# A minibinder at the strand and helix of a bacterial serine protease

A phenylalanine sits in a helix at the far end of this bacterial serine protease's sequence. Together with a nearby strand bearing tyrosine, leucine and aspartate, it forms the site considered here for an 80-residue minibinder. Nothing was measured in the laboratory: all structures and binding effects are computational predictions.

Target sequence: MNWQELIKYSSVQLRKHDENDMPSSFGSGCLFDFKENRYLLTVFHVAEKSSKWSAQIKFNDHVQKIEVLFLNQFSYLADYSEDKKSIKDVEFSFHPVRPDLKIYFYNRTYKGETLEIKERPVFTVDDIGEPNKETMYGFSGDIHPTSFPDLNAFETTQLIYHGLKYDRLENGMHYFKLPENHPGHEIFQGCSGAPIIGEDGKLVSLVSGGCVDKNEIYGCNLQKCIRTLDYFLE

Starting binder: MIELMVQPLNKEKDKLRVIFSPDDEDINLSDEELHELARELIVYYIRKNYGPGGRYSYDEELKEKDNSIVADITNLRPIR

Predicted starting complex, target first:
């Protein structure tokens, strides 16, 4: 699977449900295998405590509905500030799933014709890496949800963004520069939690946020987070 | 190294596990000092899950495991 395909298919669609169980917001995540277990990775503000989130799994042709997995057992990492006077988020969260769970990408017409089905890739420890300035990076997520209440359905546009250049590690976060002006915070909201992937196929971070005036995005130090899991989960 | 992890033990989130692993600079802390750090992690989790300004009661069991403190929290409930 080449870099552009890895970016396109790796991002798992997450949906926030309101009090009526209707999707109200979108986020992103990815699948990760660790020590014979499978996890859904995302960022804390997608997985926050009072929100009801689900992962979109597949389209079930028999009942003509999207199957979802509700996510109610996120674990979180945190750290001390440099001065040890406060606890800060590292924007890394994980949720156990079945080890054999498969999640699918679908490209369907609004009339129900399926143009493409692809099993989403699952990252392993060997896929985790450190960002560097010689490699370009990218991510994808779903944005601009459009509701079709008569069909009990949502349609989103897949944002695929590439050409990011790694800039720096600051306060536990990796920062990447955009190749063009930052399109605005609202466009990237559905991309929160999306895997950031290099041309070398390495997963280096998860989209956490951005700085519009500095034309940059940032995410967790993922390799450090995964090493922390290795320590704590055994 | 990242020093803490919080795991809910059920979907109601009234049972959870907090794992604290002091970095190398913390290895000289007394058992009492390590206990206080673990309590700070419990307060952190309560604030993240129930919001600021609330008071809560809970039962805790602390265990040392290698270089870590593991706190199992049960019966987490609001006081006010």
């Amino acid at each position: 699977m080449n870099w552009q395909e890895l970016i396109k298919y790796s991002s798992v669609q997450l949906r926030k449900h309101d009090e009526n169980d209707m999707p109200s917001s979108f986020g992103s995540g990815c699948l990760f295998d660790f020590k014979e277990n499978r996890y859904l990775l995302t960022v804390f503000h997608v997985a926050e405590k009072s929100s009801k989130w689900s992962a979109q799994i597949k389209f079930n042709d028999h009942v003509q509905k999207i199957e979802v997995l509700f996510l109610n057992q996120f674990s979180y990492l945190a750290d001390y500030s440099e001065d040890k006077k406060s606890i800060k988020d590292v924007e890394f969260s994980f949720h156990p799933v079945r080890p054999d769970l498969k999640i699918y990408f679908y490209n369907r017409t609004y009339k129900g014709e399926t143009l493409e089905i692809k099993e989403r890739p699952v990252f392993t420890v060997d896929d985790i890496g450190e960002p560097n300035k010689e490699t370009m990076y990218g991510f994808s997520g779903d944005i601009h949800p459009t509701s079709f209440p008569d069909l009990n359905a949502f349609e989103t546009t897949q944002l695929i963004y590439h050409g990011l250049k790694y800039d720096r590690l600051e306060n536990g976060m990796h920062y990447f520069k955009l190749p063009e002006n930052h399109p605005g915070h609202e466009i990237f909201q559905g991309c929160s939690g999306a895997p950031i992937i290099g041309e070398d196929g390495k997963l280096v971070s998860l989209v956490s946020g951005g700085c519009v005036d500095k034309n940059e995005i940032y995410g967790c130090n993922l390799q450090k987070c995964i090493r922390t899991l290795d320590y704590f989960l055994e | 190294m990242i020093e803490l992890m919080v795991q809910p033990l059920n979907k109601e989130k009234d049972k959870l596990r907090v794992i604290f692993s002091p970095d190398d600079e913390d290895i000289n802390l007394s058992d009492e000092e390590l206990h206080e750090l673990a309590r700070e992690l419990i307060v952190y989790y309560i604030r993240k899950n129930y919001g600021p300004g609330g008071r809560y009661s809970y039962d805790e069991e602390l265990k040392e495991k290698d270089n870590s403190i593991v706190a199992d929290i049960t019966n987490l409930r609001p006081i006010r």

Each trial mutates the parent, meaning the best design so far. The starting binder has no reliably modelled position on the target.

## Trial 1: L4→N / M5→Y

Both mutations fall in the binder's first strand, which has no defined contacts yet. The variant underperforms in silico and is dropped. It also lacks a dependable pose, so there are no contacts to explain the decline.

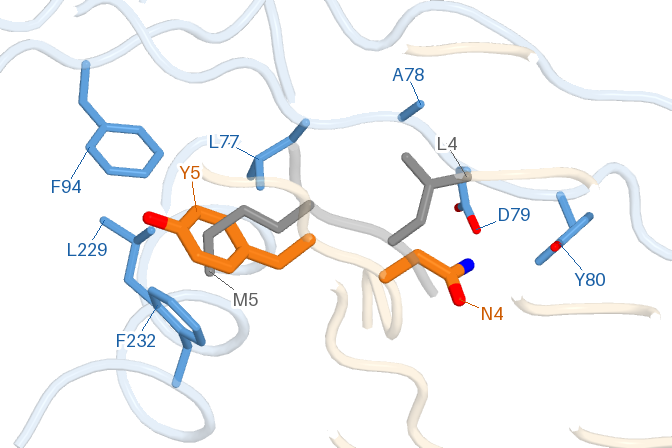
L4→N / M5→Y near target L77, A78 and F232, with old side chains in gray, new ones in orange and target residues in blue, as in all close-ups. Each close-up shows one of several predicted models, with close polar atoms joined by dashes; the description keeps to bonds found in a majority of the models.

## Trial 2: L4→A / V6→L

The same unplaced strand gets a smaller side chain at position 4 and a larger one at 6. The modelled interaction gets much stronger, and this design becomes the parent. Binder A4 and L6 form backbone hydrogen bonds with target A78 and Y76, pairing strand with strand. Alanine may let the backbones approach more closely, though the two mutations cannot be credited separately.

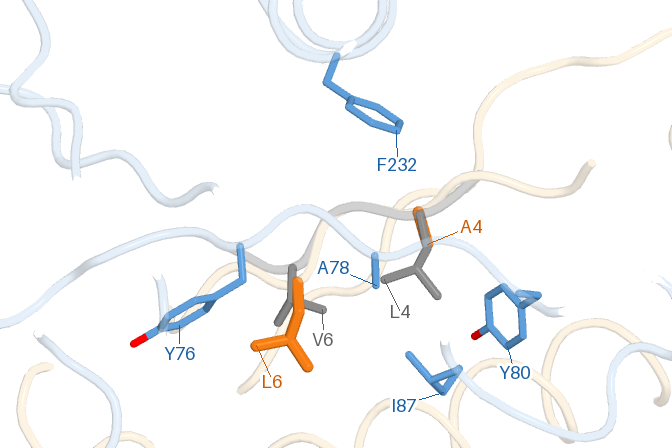
L4→A / V6→L with target Y76 and A78.

## Trial 3: K13→E

Binder K13, in a loop, only brushes target N72. Reversing its charge leaves predicted binding essentially unchanged, and lysine stays. E13 packs against target K49 and forms a salt bridge with it, but such a pair at the interface's edge may barely repay the cost of shedding water.

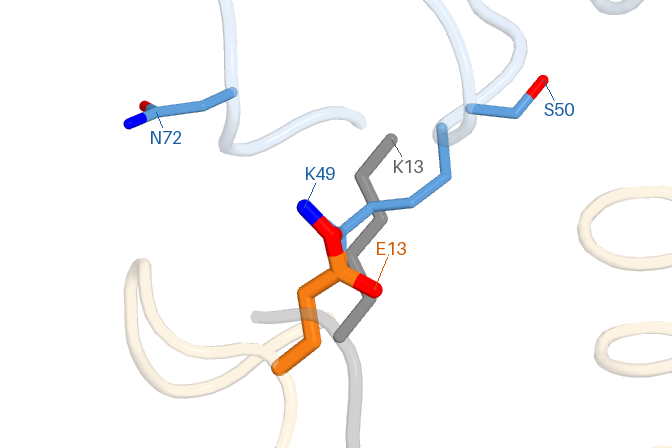
K13→E with target K49, S50 and N72.

## Trial 4: Q7→N

Q7, in the binder's first strand, makes light contact with target S75. Shortening it by a methylene is predicted to weaken binding sharply, so the parent stands. The variant has no reliable pose. So faint a contact does not explain the loss, though asparagine's lower preference for strands may contribute.

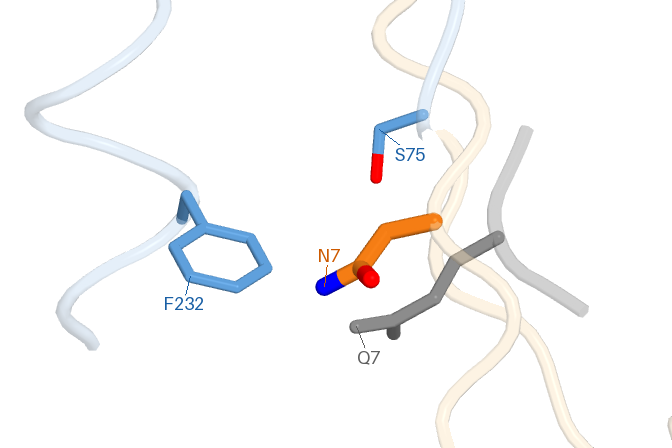
Q7→N with target S75 and F232.

## Trial 5: L29→M

Binder loop residue L29 grazes target K84. The methionine variant performs about as well in silico and is not kept. M29 makes no lasting target contact, while binder I2 trades target Y80 and K84 for L77 and V90. The binder's N-terminus seems able to rearrange at little cost.

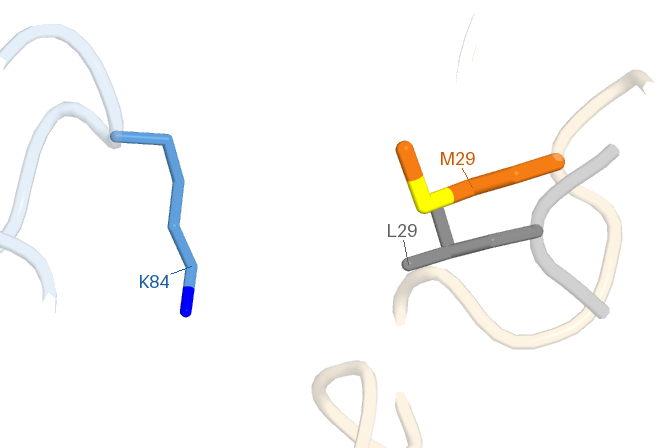
L29→M with target K84.

## Trial 6: S21→M / E40→L

S21, in the binder's second strand, rests against target Y231 and F232, while E40, in its first helix, lies against target K85. The variant is expected to be a much weaker binder and is discarded. No convincing pose remains. Methionine may crowd the aromatic rings, or leucine may be a poor neighbor for the lysine.

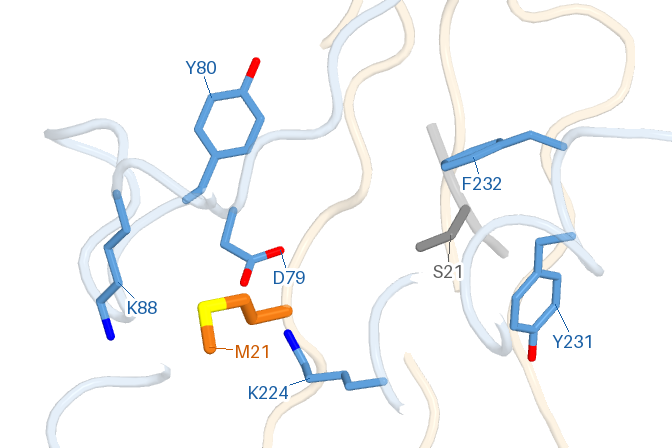
S21→M, with the variant laid onto the earlier design's pose, near target Y231 and F232.

## Trial 7: I19→R

I19, also in the second strand, packs against target F232. Arginine here is predicted to strengthen binding and is carried forward. R19 keeps that packing and adds a hydrogen bond to the F232 backbone. Its long stem and polar tip probably suit a helix end, which offers free carbonyls beside the ring. Contacts shift elsewhere too: binder L41 gains target Y80, while binder E3 loses its salt bridge with target K224.

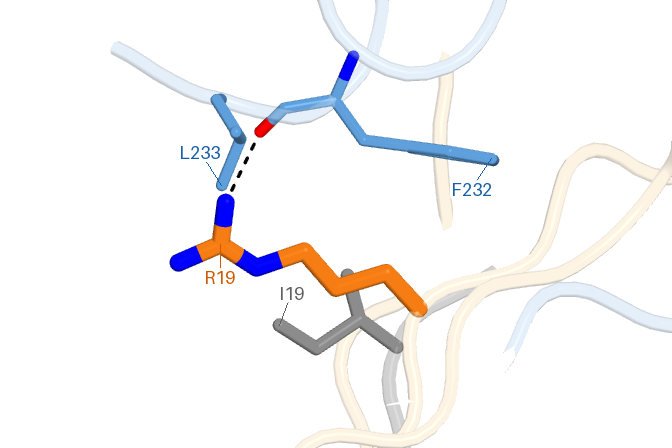
I19→R with target F232 and L233.

## Trial 8: A4→L / Q7→N / I73→P

Binder A4 pairs with the backbone of target A78, Q7 lies against target S75, and I73, in the fourth strand, has no persistent target contact. The modelled interaction gets far weaker, and the parent is retained. The variant cannot be placed reliably. Q7→N was already damaging alone, and proline could also disrupt the binder's own sheet.

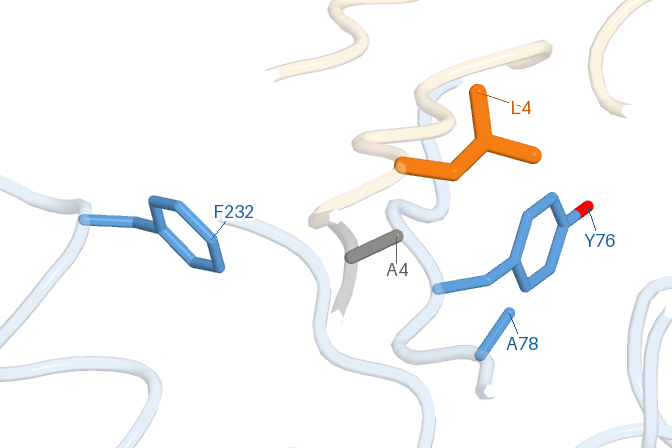
A4→L, with the variant laid onto the earlier design's pose, near target Y76, A78 and F232.

## Trial 9: E3→R / M5→F / L9→I

Binder E3 forms a salt bridge with target K84 and a backbone-mediated hydrogen bond with D79, whose negative charge it sits close to. M5 packs against target L77, F94, F232 and L233, and loop residue L9 skims Q73. This combination underperforms in silico and is set aside.

R3 makes a salt bridge with D79, F5 exchanges L233 for S75, and I9 drifts out of contact. The rigid ring may fit the hydrophobic patch poorly, but the cause is not isolated.

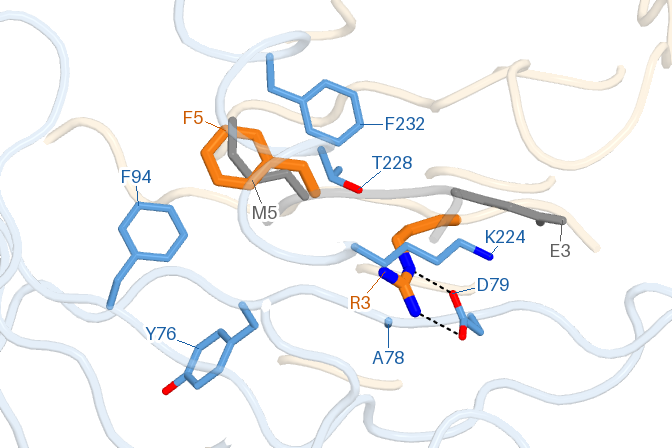
E3→R / M5→F with target D79, F94, K224 and F232.

## Trial 10: A4→N / L41→I / Y50→F

Besides A4 at target A78, this trial alters two residues of the binder's first helix: L41, which packs against target Y80 and I87, and Y50, which has a backbone-mediated hydrogen bond with target K49. Predicted binding falls steeply, and the mutations are dropped. With no trustworthy pose, the cause is uncertain. Asparagine may disturb the strand pairing, or β-branched isoleucine the helix.

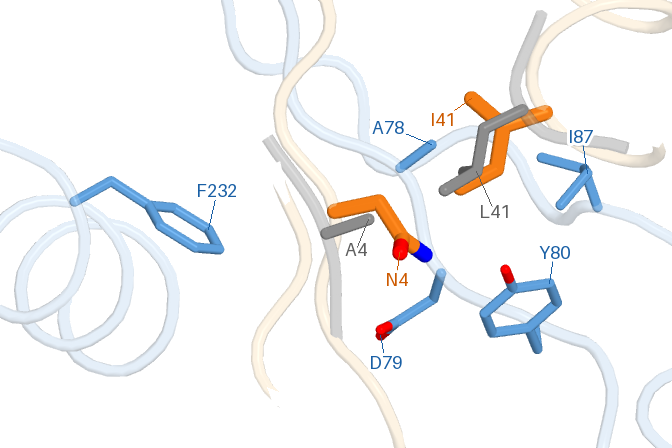
A4→N / L41→I with target A78, Y80 and I87.

## Trial 11: I2→V / M5→L / Y45→K

Binder I2 nestles among target L77, D79, V90, K224, C225 and T228. M5 occupies the hydrophobic patch, and Y45, in the first helix, just reaches target Y76. A much weaker binder is expected, so the parent stays. The model no longer settles on a pose. Trimming I2 could cost packing, and lysine may suit the surroundings of Y76 poorly.

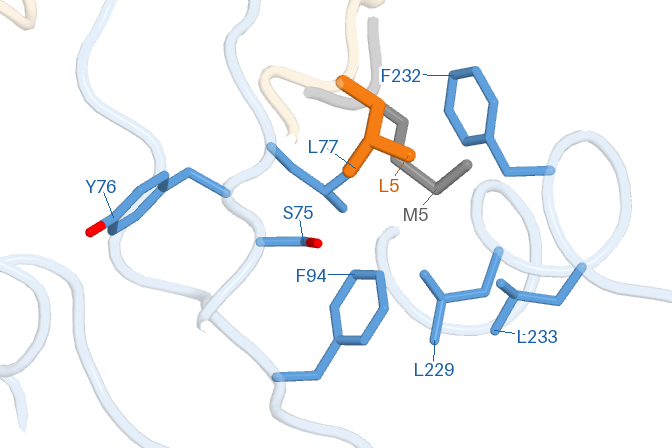
M5→L with target L77, F94, F232 and L233.

## Trial 12: F20→K / L37→F

F20, in the binder's second strand, has only marginal contact with target Y80 and F232. L37, in the first helix, packs against Y80 and has a backbone-mediated hydrogen bond with it. The pair underperforms badly in silico and is not adopted. No dependable pose survives. F20 may chiefly support the binder's own core, where a charge would be costly.

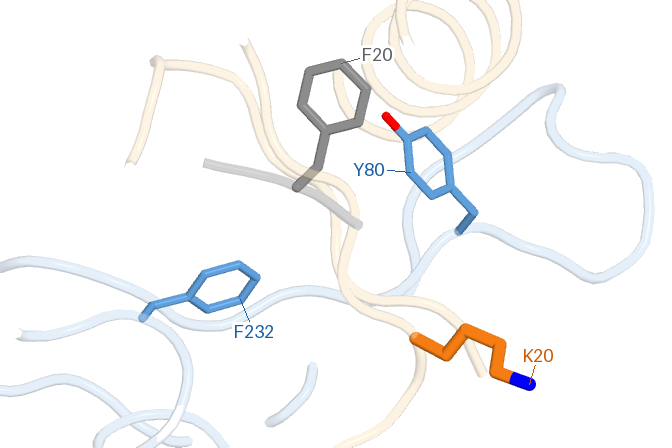
F20→K, with the variant laid onto the earlier design's pose, near target Y80 and F232.

## Trial 13: L6→Y / F20→E

Binder L6 pairs with the backbone of target Y76, and F20 again lies at the margin of Y80 and F232. These mutations are predicted to weaken binding greatly and are discarded. The pose is lost here too. Either charge at position 20 has now accompanied a large loss, consistent with a structural role, although tyrosine could also crowd the strand pairing.

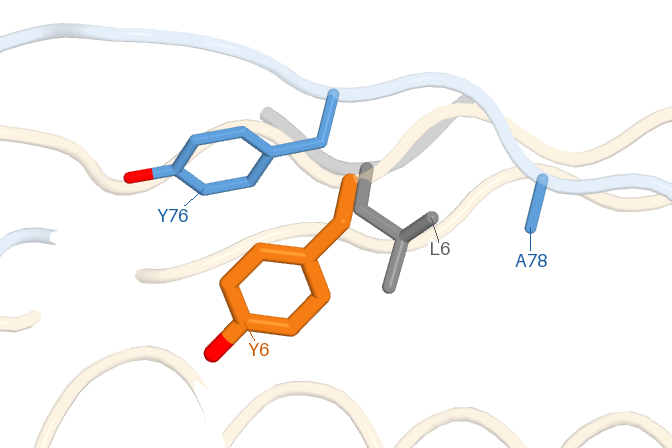
L6→Y with target Y76 and A78.

## Trial 14: L37→F

Binder L37, the neighbor of target Y80, now changes alone. The modelled interaction gets weaker, and the parent stands. F37 still packs against Y80 without the hydrogen bond, and binder D23, E40 and L41 lose contacts with target K84, I87 and Y80, respectively. The ring may be too bulky here. The milder decline suggests that F20→K added to the damage in trial 12.

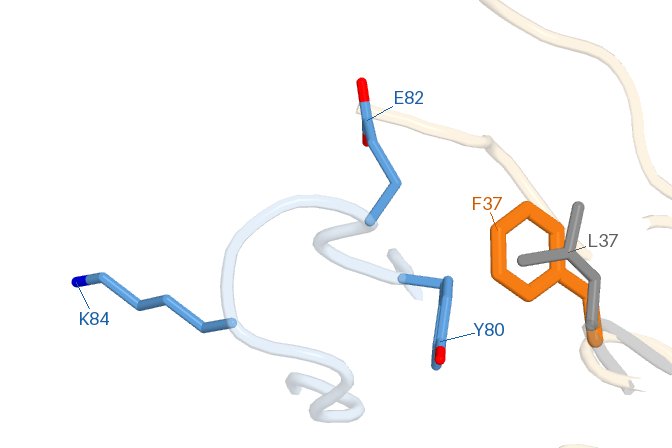
L37→F with target Y80, E82 and K84.

## Trial 15: E3→R / M5→L / L37→I

In the parent, E3 sits beside the like charge of target D79, M5 covers the patch around L77, and L37 rests on Y80. The variant outperforms it in silico, and all three mutations are carried forward.

R3 forms a salt bridge with D79 and packs against V90 and T228, despite nearby positive K224. L5 retains L77, F94 and F232, and I37 retains Y80. The contacts lost in trial 14 disappear here too, so their loss alone cannot explain that decline. Charge pairing with aliphatic packing plausibly helps, but E3→R and M5→L each appeared in a losing combination, so neither earns sole credit.

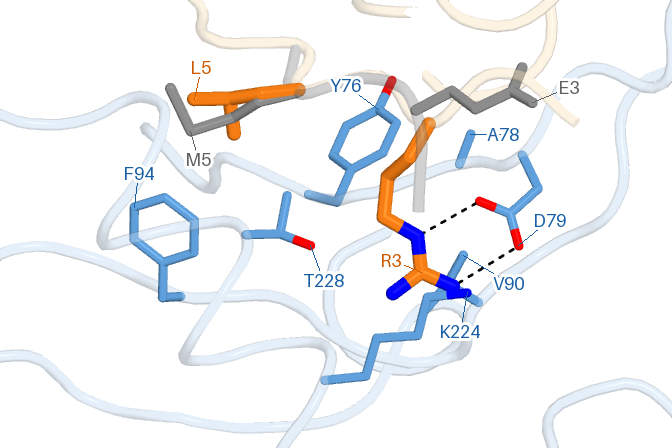
E3→R / M5→L with target D79, V90, F94 and T228.

## Trial 16: L6→G / Y44→H / Y45→F

Binder L6 and Y45 both pack against target Y76. Binder Y44 touches the target's F44, Y76, A78 and I87 and hydrogen-bonds to its D89. The result is expected to be a stronger binder and becomes the parent.

G6 preserves the backbone pairing with Y76, H44 keeps I87 and the D89 hydrogen bond, and F45 reaches A78 as well as Y76. Less bulk may let the helix settle against the target strand, though the individual contributions are unresolved.

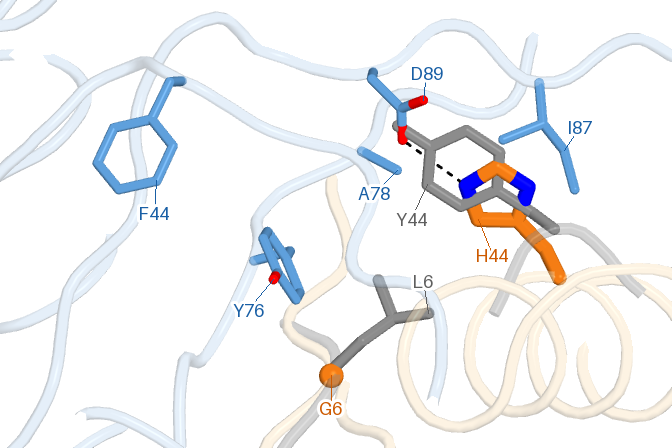
L6→G / Y44→H with target Y76, A78, I87 and D89.

## Trial 17: A4→L / G6→L / R77→K

Binder A4 and G6 pair with the backbones of target A78 and Y76, while binder loop residue R77 has no stable target contact. Predicted binding weakens greatly, and the parent is kept.

Both leucines maintain the pairing and add packing, L4 against A78 and D79 and L6 against Y76. However, binder F45 loses A78 and K48 loses Y76, suggesting that the added bulk displaces the helix. Leucine at 6 was tolerated earlier, making position 4 the likelier cause.

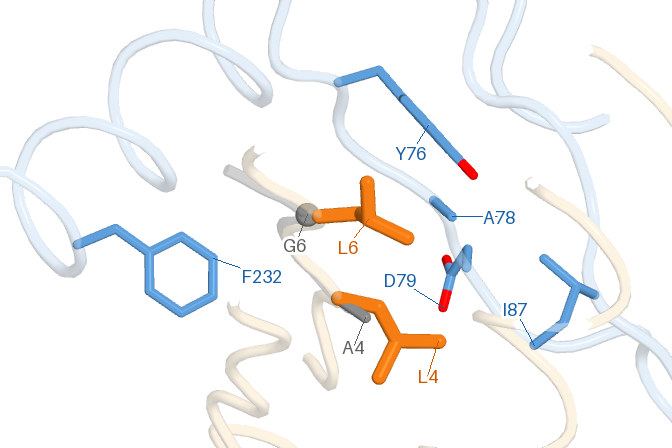
A4→L / G6→L with target Y76, A78 and D79.

## The resulting design

The best design comes from trial 16. It is predicted to bind far more strongly than the start, with a confidently modelled interface, and carries E3→R / L4→A / M5→L / V6→G / I19→R / L37→I / Y44→H / Y45→F.

Final binder: MIRALGQPLNKEKDKLRVRFSPDDEDINLSDEELHEIARELIVHFIRKNYGPGGRYSYDEELKEKDNSIVADITNLRPIR

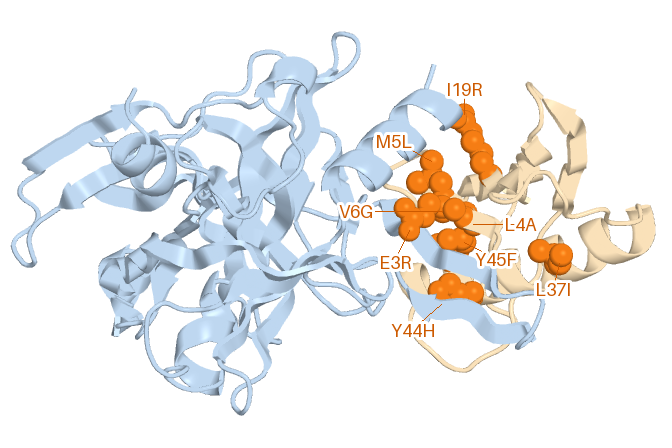
The final complex, with the target in pale blue, the binder in pale orange and side chains that differ from the start as orange spheres.

## What the target wants

The predictions favor a binder strand whose positions 2, 4 and 6 pair with the backbones of target Y80, A78 and Y76. Small side chains suit 4 and, in the final context, 6. Between them, the best design places arginine at 3 against target D79 and leucine at 5 against L77, F94 and F232. Glutamine is preferred to asparagine at 7, and arginine at 19 engages both the side chain and backbone of target F232.

The binder's helix completes the interface, with aliphatic residues at 37 and 41 against target Y80 and I87, histidine at 44 and lysine at 48 meeting D89, and phenylalanine at 45 over Y76 and A78.

The predictions disfavor phenylalanine at binder position 37. On evidence from combined mutations only, they also discourage leucine or asparagine at 4, aromatic rings at 5 and charge at 20. Added contacts alone are a poor guide, since a new peripheral salt bridge brings no predicted gain and extra packing on the strand can come at the helix's expense.